# Fitting an antibody to a GIY-YIG domain protein

A histidine at the end of a helix, cradled by the antibody's light chain, is the landmark of this site. The target is a GIY-YIG domain-containing protein from Pseudomonadota, and the binder is an antibody Fv. All structures here are computed, and the outcomes are judged from those models rather than measured.

Target sequence: MDRARRKALTQFYKLALPPMGIYAVRNLANGRMLVDQSTNLTGALNRHRTELKLGSHRNKALMDDWRAHGDAGFVFEVLEKIEERPEPDFDYKAEMTRLLALWHTRVPPGSAASYL

Starting design: VH: EVQLLESGGGLVQPGGSLRLSCAASGFTFSDFGMSWVRQAPGKGLEWVSSISPGDLFTYYADSVKGRFTISRDNSKNTLYLQMNSLRAEDTAVYYCARGPGDASSGNDNTIVWGQGTTVTVSS VL: QAVLTQPASLSASPGASASLTCTLRSGNKDIKYAMYWYQQKPGSPPQYLLRYISDSHKQQGSGVPSRFSGSKDASANAGILLISGLQSEDEADYYCMIYHENSQVFGGGTKLTVL

Modelled complex:
């Protein structure tokens, strides 16, 4: 497979598959947020949104705040995407864990700033 | 008692710069999102900018993007607004406002406004 | 893009009730939002009155009398500030606000005259 064909397949793959990385669900009113990782950022954000709209989200504090502030009070966004690396054995899981740990030093789980 | 006190307003020529400050007291400053809201003479309230509790996220009205920079120093309990490339339409009273706190932690949830500081942009 | 529209003025008699409307125009009519209300008297900063999204999820501002209350007209996509038992000190400008897409959206304000 020549270089041009491999690049085209890589480009198609990136467009066809959801990116991985770090995301946030943020309460605009009080600034509290959920910061977490996913191998499927689009899927994770959509799942949070769906569970909140249905009233079935297992995070009690987030569910309570959703009911108090509504859809308009929240933003669902990607904080960091992990770009595809040329190294064939790049450890994407380790990189994602490292990035999440950095975010969690700024939004510590168990703190007032975090839903986690 | 929760207090917000704005300062740094004044008279400035078009194209000039000002830095507004908002001194906060009576609450854990770093737990709250903060905003700047302005009011031109005889006009309504207009949101200018907001910043998250940990300063990770900043937001701007389209009318001020690229000219204004919101920041905070949680160690000094102070909110800032750096205003560059000022225009006549930026003339207003600028209010500092605290967003609601986290209800689950027992923090005071009441939104609080400062007294305002006046910015006049005129030749 | 969201826009909040308020009538420019409203008059009511002492002891009567005033119903101040704030209509949301947005691309999504099914969006749920908490509407914030503020009172501003001449020469003073705004003061927070209350937040309303539903009867089970609302907040009265500290020291705000219970004669101030919020409601919603879902068919009009509007929030309502109800002031009952109007007093002369209720004469003020009233603003609505919502959070929307990393922004705060204010209505244009209603001047309430009590006469």
């Amino acid at each position: 497979m020549d270089r041009a064909r491999r690049k085209a397949l890589t480009q198609f793959y990136k467009l066809a598959l959801p990116p991985m990385g770090i995301y946030a669900v943020r309460n605009l009113a009080n600034g509290r947020m959920l910061v977490d990782q996913s191998t499927n950022l689009t899927g994770a954000l959509n799942r949070h949104r769906t569970e909140l709209k249905l009233g079935s989200h297992r995070n009690k504090a987030l569910m309570d705040d959703w009911r108090a502030h509504g859809d308009a009070g929240f933003v669902f966004e990607v904080l960091e995407k992990i770009e595809e690396r040329p190294e064939p054995d790049f450890d994407y899981k380790a990189e994602m864990t490292r990035l999440l740990a950095l975010w969690h030093t700024r939004v510590p789980p168990g703190s007032a700033a975090s839903y986690l | 008692e929760v207090q917000l006190l704005e300062s740094g307003g004044g008279l400035v020529q078009p194209g000039g710069s000002l830095r507004l400050s908002c001194a906060a007291s009576g609450f854990t400053f770093s737990d709250f999102g903060m905003s700047w809201v302005r009011q031109a003479p005889g006009k309504g309230l207009e949101w200018v900018s907001s910043i998250s509790p940990g300063d990770l996220f900043t937001y701007y009205a389209d009318s001020v993007k690229g000219r204004f920079t919101i920041s905070r120093d949680n160690s000094k309990n102070t909110l800032y607004l750096q205003m560059n490339s000022l225009r006549a339409e930026d003339t207003a009273v600028y209010y500092c406002a605290r967003g609601p706190g986290d209800a689950s932690s027992g923090n005071d949830n009441t939104i609080v406004w400062g007294q305002g500081t006046t910015v006049t942009v005129s030749s | 893009q969201a826009v909040l529209t308020q009538p420019a003025s409203l008059s009511a008699s002492p002891g009567a009730s005033a119903s101040l409307t704030c209509t949301l125009r947005s691309g999504n009519k099914d969006i749920k939002y908490a509407m914030y209300w503020y009172q501003q008297k001449p020469g003073s900063p705004p003061q927070y009155l209350l937040r309303y999204i539903s009867d089970s999820h609302k907040q009265q501002g500290s020291g705000v009398p219970s004669r101030f209350s919020g409601s919603k007209d879902a068919s009009a996509n509007a929030g309502i500030l109800l002031i009952s038992g109007l007093q002369s000190e209720d004469e003020a400008d009233y603003y609505c606000m919502i959070y929307h897409e990393n922004s705060q959206v204010f209505g244009g304000g209603t001047k309430l005259t009590v006469l």

Numbering is sequential along each chain. Binder residues are marked heavy or light, and all others belong to the target. Each variant is made from the running best, initially the starting design.

## Variant 1: heavy P100T, light Y99K

Heavy P100 in CDR-H3 rests on target A29, and light Y99 in CDR-L3 lies against L28 and A29. Is this variant predicted to bind worse than the running best?

Result: Yes, far worse. No reliable pose emerges. Both mutations replace rings with polar side chains beside a nonpolar loop patch, which may explain the loss, though their effects cannot be separated.

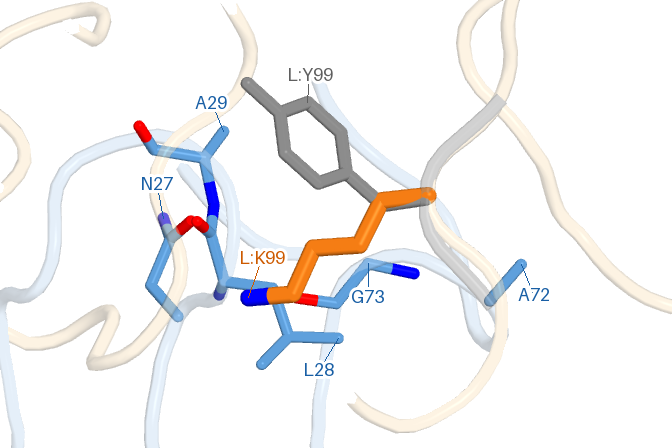
Light Y99K overlaid on the earlier pose near target L28 and A29, with the old side chain gray, the new one orange and target residues blue. Here and below, any dashes link polar atoms that lie close in one sampled model; only those that persist from model to model count as bonds in the text.

## Variant 2: light I31K, light Y99F

Light I31 in CDR-L1 touches target A72, while light Y99 covers L28 and A29. Is predicted binding weaker or stronger with these mutations?

Result: Stronger, and this becomes the running best. Light K31 lies against D71, and light F99 keeps the L28 and A29 contacts, while light I53 leaves A68. Lysine plausibly suits its acidic neighbour and phenylalanine the nonpolar patch, but either could supply the gain.

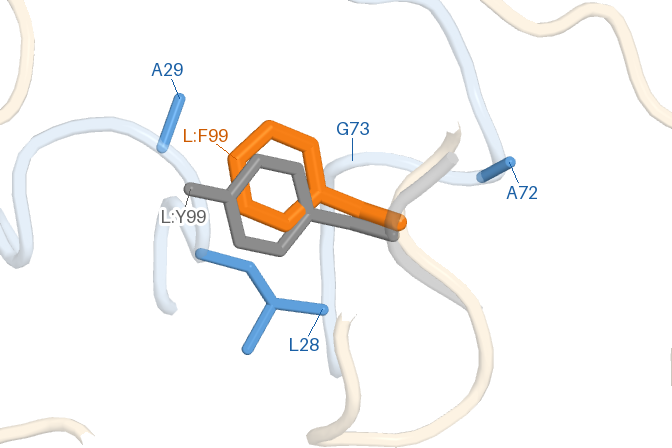
Light Y99F with target L28, A29, A72 and G73.

## Variant 3: heavy S104M

Heavy S104 in CDR-H3 sits against D64 on a target helix. Would ordering heavy S104M be expected to give a better binder?

Result: No, a far worse one. Methionine finds no lasting contact, heavy A103 loses its packing against D65, and heavy D31 leaves A112. A long, nonpolar side chain probably fits this acidic surface poorly.

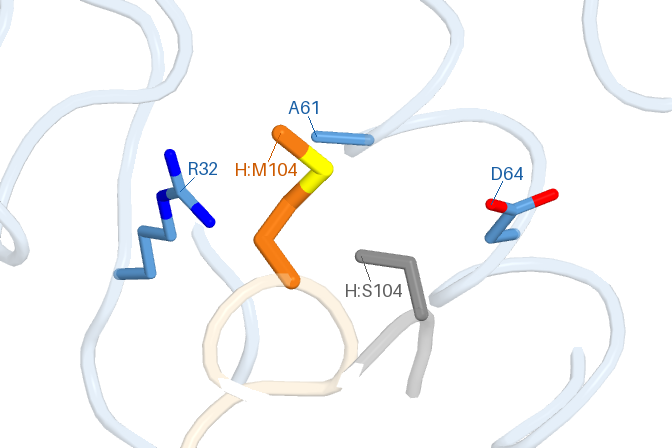
Heavy S104M with target R32, A61 and D64.

## Variant 4: heavy Y59W, heavy A103S

Heavy Y59 in CDR-H2 touches and hydrogen-bonds to target R26. Heavy A103 in CDR-H3 meets D65 through packing and a backbone hydrogen bond. Is this variant modelled to bind worse than the running best?

Result: No, it is about equivalent, and is not kept. Heavy W59 touches R26 and L28 but lacks the hydrogen bond, while heavy S103 adds one to D65. Heavy L56 also reaches V107, and light N102 reaches V75. Gains and losses may cancel.

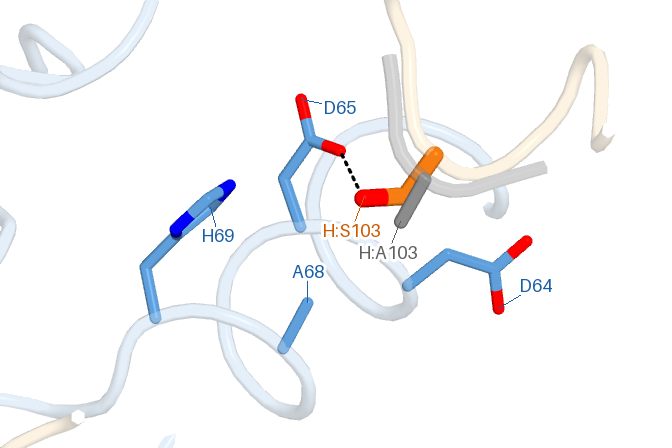
Heavy A103S with target D64, D65, A68 and H69.

## Variant 5: heavy P53R

Heavy P53 in CDR-H2 touches target G31. Weaker or stronger: what is predicted for heavy P53R?

Result: Stronger, and the mutation is carried forward. Arginine lies along N30, G31, R32 and A113 and hydrogen-bonds to the backbones of N30 and A112, while its own backbone bonds to that of G31. Heavy S52 now meets G31, and heavy Y59 meets L28. The longer reach and new hydrogen bonds apparently outweigh the nearby positive charge of R32.

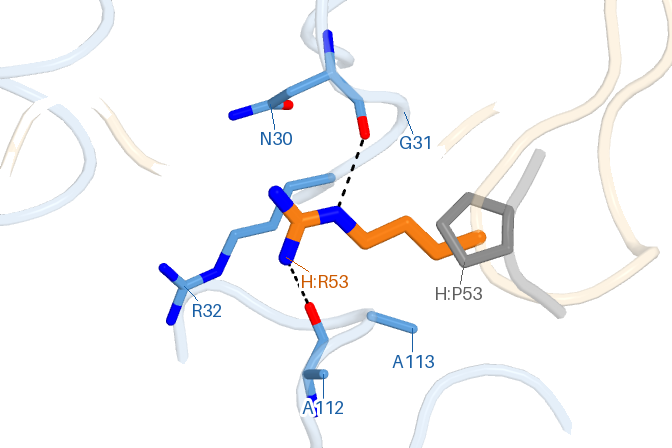
Heavy P53R with target N30, G31, R32, A112 and A113.

## Variant 6: light K31I, light K32I

In CDR-L1, light K31 touches target D71, and light K32 forms backbone-to-backbone hydrogen bonds with D71 and A72. Would ordering this pair give a better predicted binder?

Result: No, a far worse one, with no dependable pose. Removing both positive charges beside D71 may be costly. The starting design docks with light I31, so suspicion falls more on light K32I.

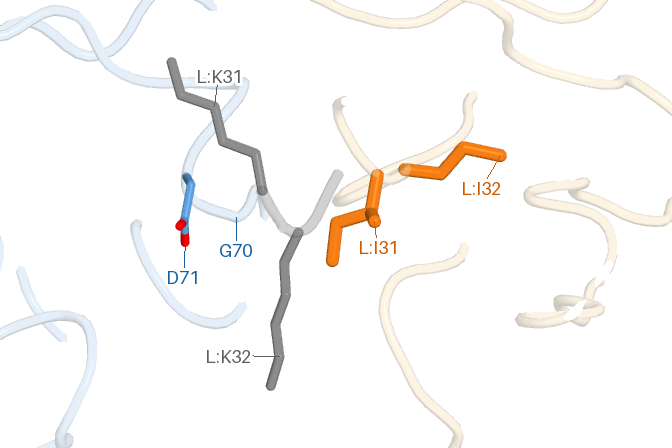
Light K31I and K32I overlaid on the earlier pose near target G70 and D71.

## Variant 7: heavy S52D, light K32I

Heavy S52 in CDR-H2 rests on target G31, and light K32 pairs with the backbone of D71 and A72. Is this variant computed to bind worse than the running best?

Result: Yes, far worse, and its placement is uncertain. Light K32I is shared with the previous variant, making it the likelier cause, though it is not tested alone. Branched isoleucine might distort the backbone that makes those bonds.

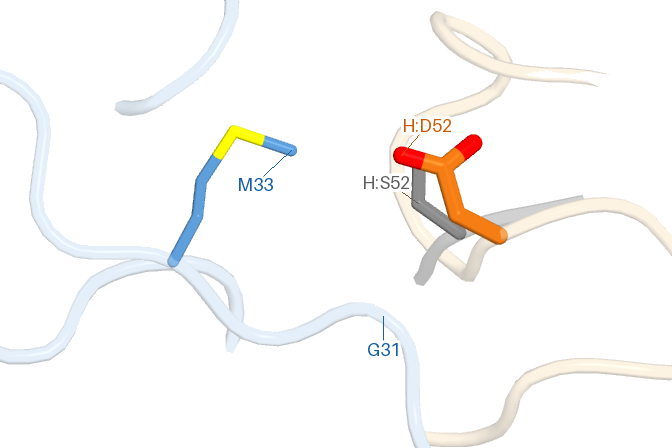
Heavy S52D with target G31 and M33.

## Variant 8: heavy F57Y, light N102Y

Heavy F57 in CDR-H2 lies on the target strand residues R26, M33 and L79. Light N102 in CDR-L3 hydrogen-bonds to R26. Is modelled binding weaker or stronger with tyrosine at both positions?

Result: Much weaker, with no settled pose. A hydroxyl may be unwelcome beside M33 and L79, or a large ring at light 102 may disrupt the bond to R26.

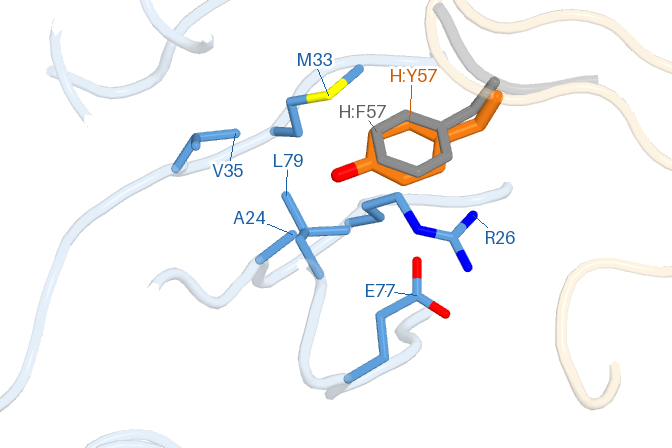
Heavy F57Y overlaid on the earlier pose near target R26, M33 and L79.

## Variant 9: heavy G99L, heavy G101E

In CDR-H3, heavy G99 only grazes target A29, and heavy G101 grazes N30. Should ordering this pair be expected to improve the binder?

Result: No, it is predicted to be far worse. The larger side chains still hardly reach the target. Heavy R53 loses its backbone bond to G31, and heavy P100 leaves N30. The glycines may permit a loop shape that larger residues disturb.

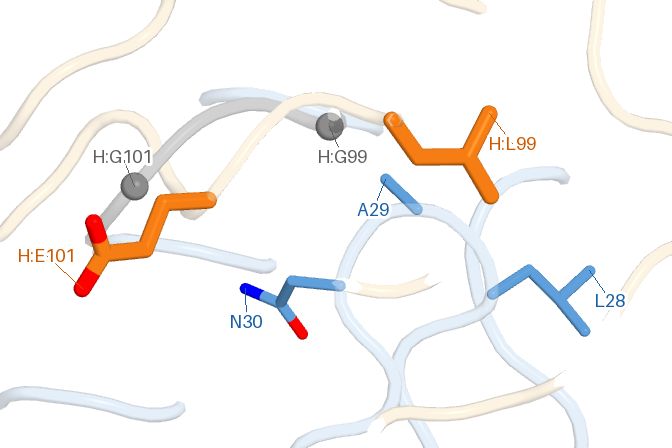
Heavy G99L and G101E with target L28, A29 and N30.

## Variant 10: heavy P100Y, light F99Y

Heavy P100 contacts target A29 and N30, and light F99 contacts L28 and A29. Does this variant bind worse than the running best in the prediction?

Result: Yes, far worse. The binder adopts a different pose, with heavy Y100 on D89 and light Y99 on P88 and D89. Light Y99 fits the original site in the starting design, so replacing the compact, rigid proline is the likelier problem.

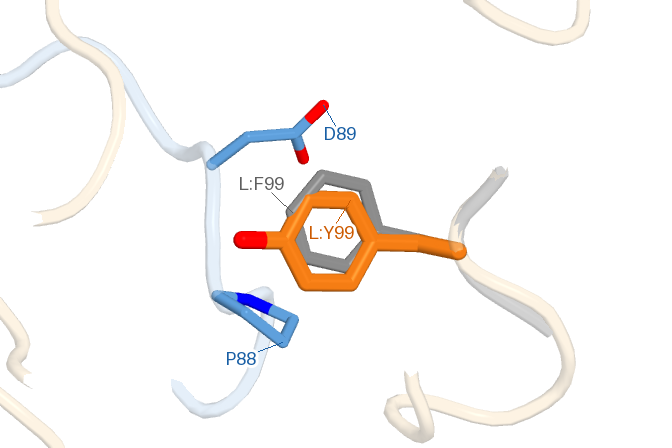
Light F99Y near target P88 and D89, with the earlier binder overlaid on the variant's pose.

## Variant 11: light Y33D, light S103V

Light Y33 in CDR-L1 brushes target H69 and A72, while light S103 in CDR-L3 has no consistent target partner. Weaker or stronger: what is expected of this pair?

Result: Much weaker predicted binding, without a reliable pose. The sparse contacts do not explain this. Aspartate might be repelled by D71, or either mutation might reshape its loop.

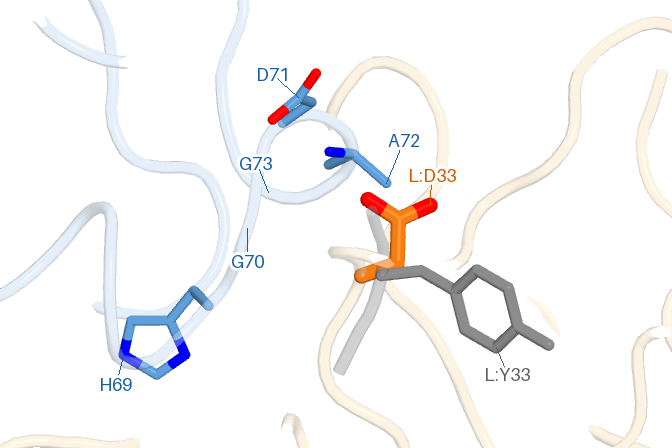
Light Y33D overlaid on the earlier pose near target H69, D71 and A72.

## Variant 12: light F99M, light S103F

Light F99 covers target L28 and A29, and light S103 makes no stable contact. Would ordering this variant give a better binder, as modelled?

Result: No, a far worse one that cannot be placed with confidence. Flexible methionine may be a poor substitute for a flat ring. Alternatively, light 103 may not tolerate a larger nonpolar residue, which would also fit the previous variant.

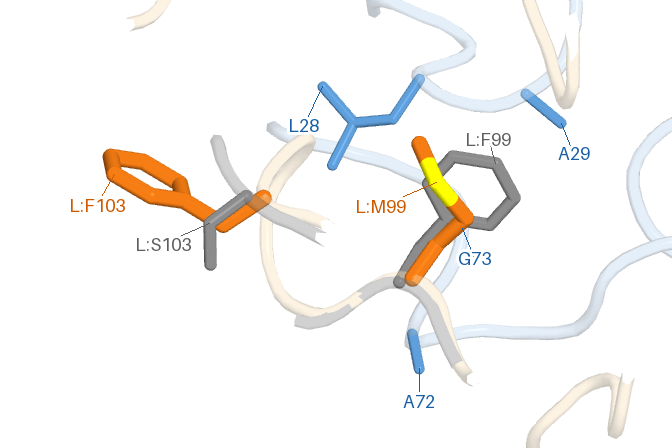
Light F99M and S103F overlaid on the earlier pose near target L28 and A29.

## Variant 13: heavy G33L, heavy S52D

Heavy G33 in CDR-H1 shares a backbone hydrogen bond with target N30, and heavy S52 touches G31. Is this variant predicted to bind worse than the running best?

Result: No, it is better, and becomes the running best. Heavy L33 keeps the backbone bond and packs against A29, N30 and G31, while heavy D52 touches G31 and M33. Heavy D102 gains packing against R32, although heavy R53 loses its backbone bond to G31 and heavy P100 leaves N30.

Leucine may fill space against the target loop, but neither mutation can take sole credit. That heavy D52 is tolerated here supports light K32I as the problem in variant 7.

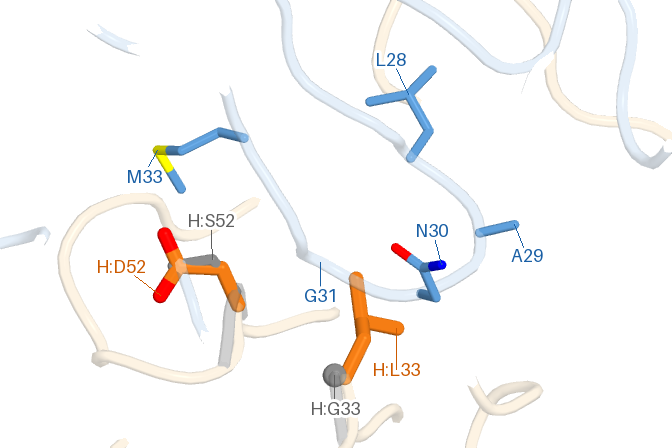
Heavy G33L and S52D with target A29, N30, G31 and M33.

## Variant 14: light R51S, light N102G

The framework residue light R51 lies against target H69 and hydrogen-bonds to the backbone of A68. Light N102 bonds to R26. Is computed binding weaker or stronger with these mutations?

Result: Much weaker, and no convincing pose is found. Serine and glycine are probably too short to keep these hydrogen bonds, though either loss could dominate.

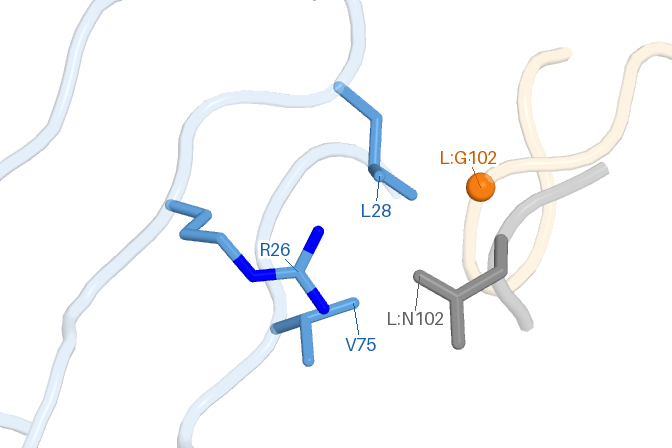
Light N102G overlaid on the earlier pose near target R26, L28 and V75.

## The final design

Variant 13 is the overall best, carrying heavy G33L, S52D and P53R with light I31K and Y99F. It is predicted to bind far better than the start, through a confidently modelled interface.

Final sequence: VH: EVQLLESGGGLVQPGGSLRLSCAASGFTFSDFLMSWVRQAPGKGLEWVSSIDRGDLFTYYADSVKGRFTISRDNSKNTLYLQMNSLRAEDTAVYYCARGPGDASSGNDNTIVWGQGTTVTVSS VL: QAVLTQPASLSASPGASASLTCTLRSGNKDKKYAMYWYQQKPGSPPQYLLRYISDSHKQQGSGVPSRFSGSKDASANAGILLISGLQSEDEADYYCMIFHENSQVFGGGTKLTVL

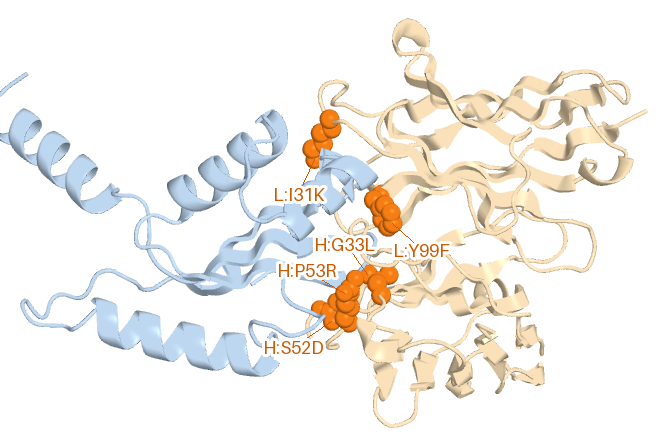
The whole final complex, with the target pale blue, the binder pale orange and side chains that differ from the start as orange spheres.

## What this target wants

The predictions favor close packing along the target loop from L28 to N30 and the adjoining G31: leucine at heavy 33, proline at heavy 100 and phenylalanine at light 99, with aspartate accepted at heavy 52. At heavy 53 they favor a long hydrogen-bond donor, and arginine there is the only gain traced to a single mutation.

Around target H69, the favored design keeps light Y36 and R51 for packing and hydrogen bonds, with lysines at light 31 and 32 beside D71. Target R26 takes hydrogen bonds from heavy Y59 and light N102, while the nonpolar ring of heavy F57 covers M33 and L79. Heavy D102 and D55 form salt bridges with target R32 and R106, respectively.

The predictions disfavor methionine at heavy 104. From paired mutations, and so less certainly, they also argue against enlarging heavy G99 and G101, replacing heavy P100, removing the rings at light 33 or 99, or putting isoleucine at light 32 or larger nonpolar residues at light 103. The same caution applies to tyrosine at heavy 57 and to giving up the hydrogen bonds of light R51 and N102.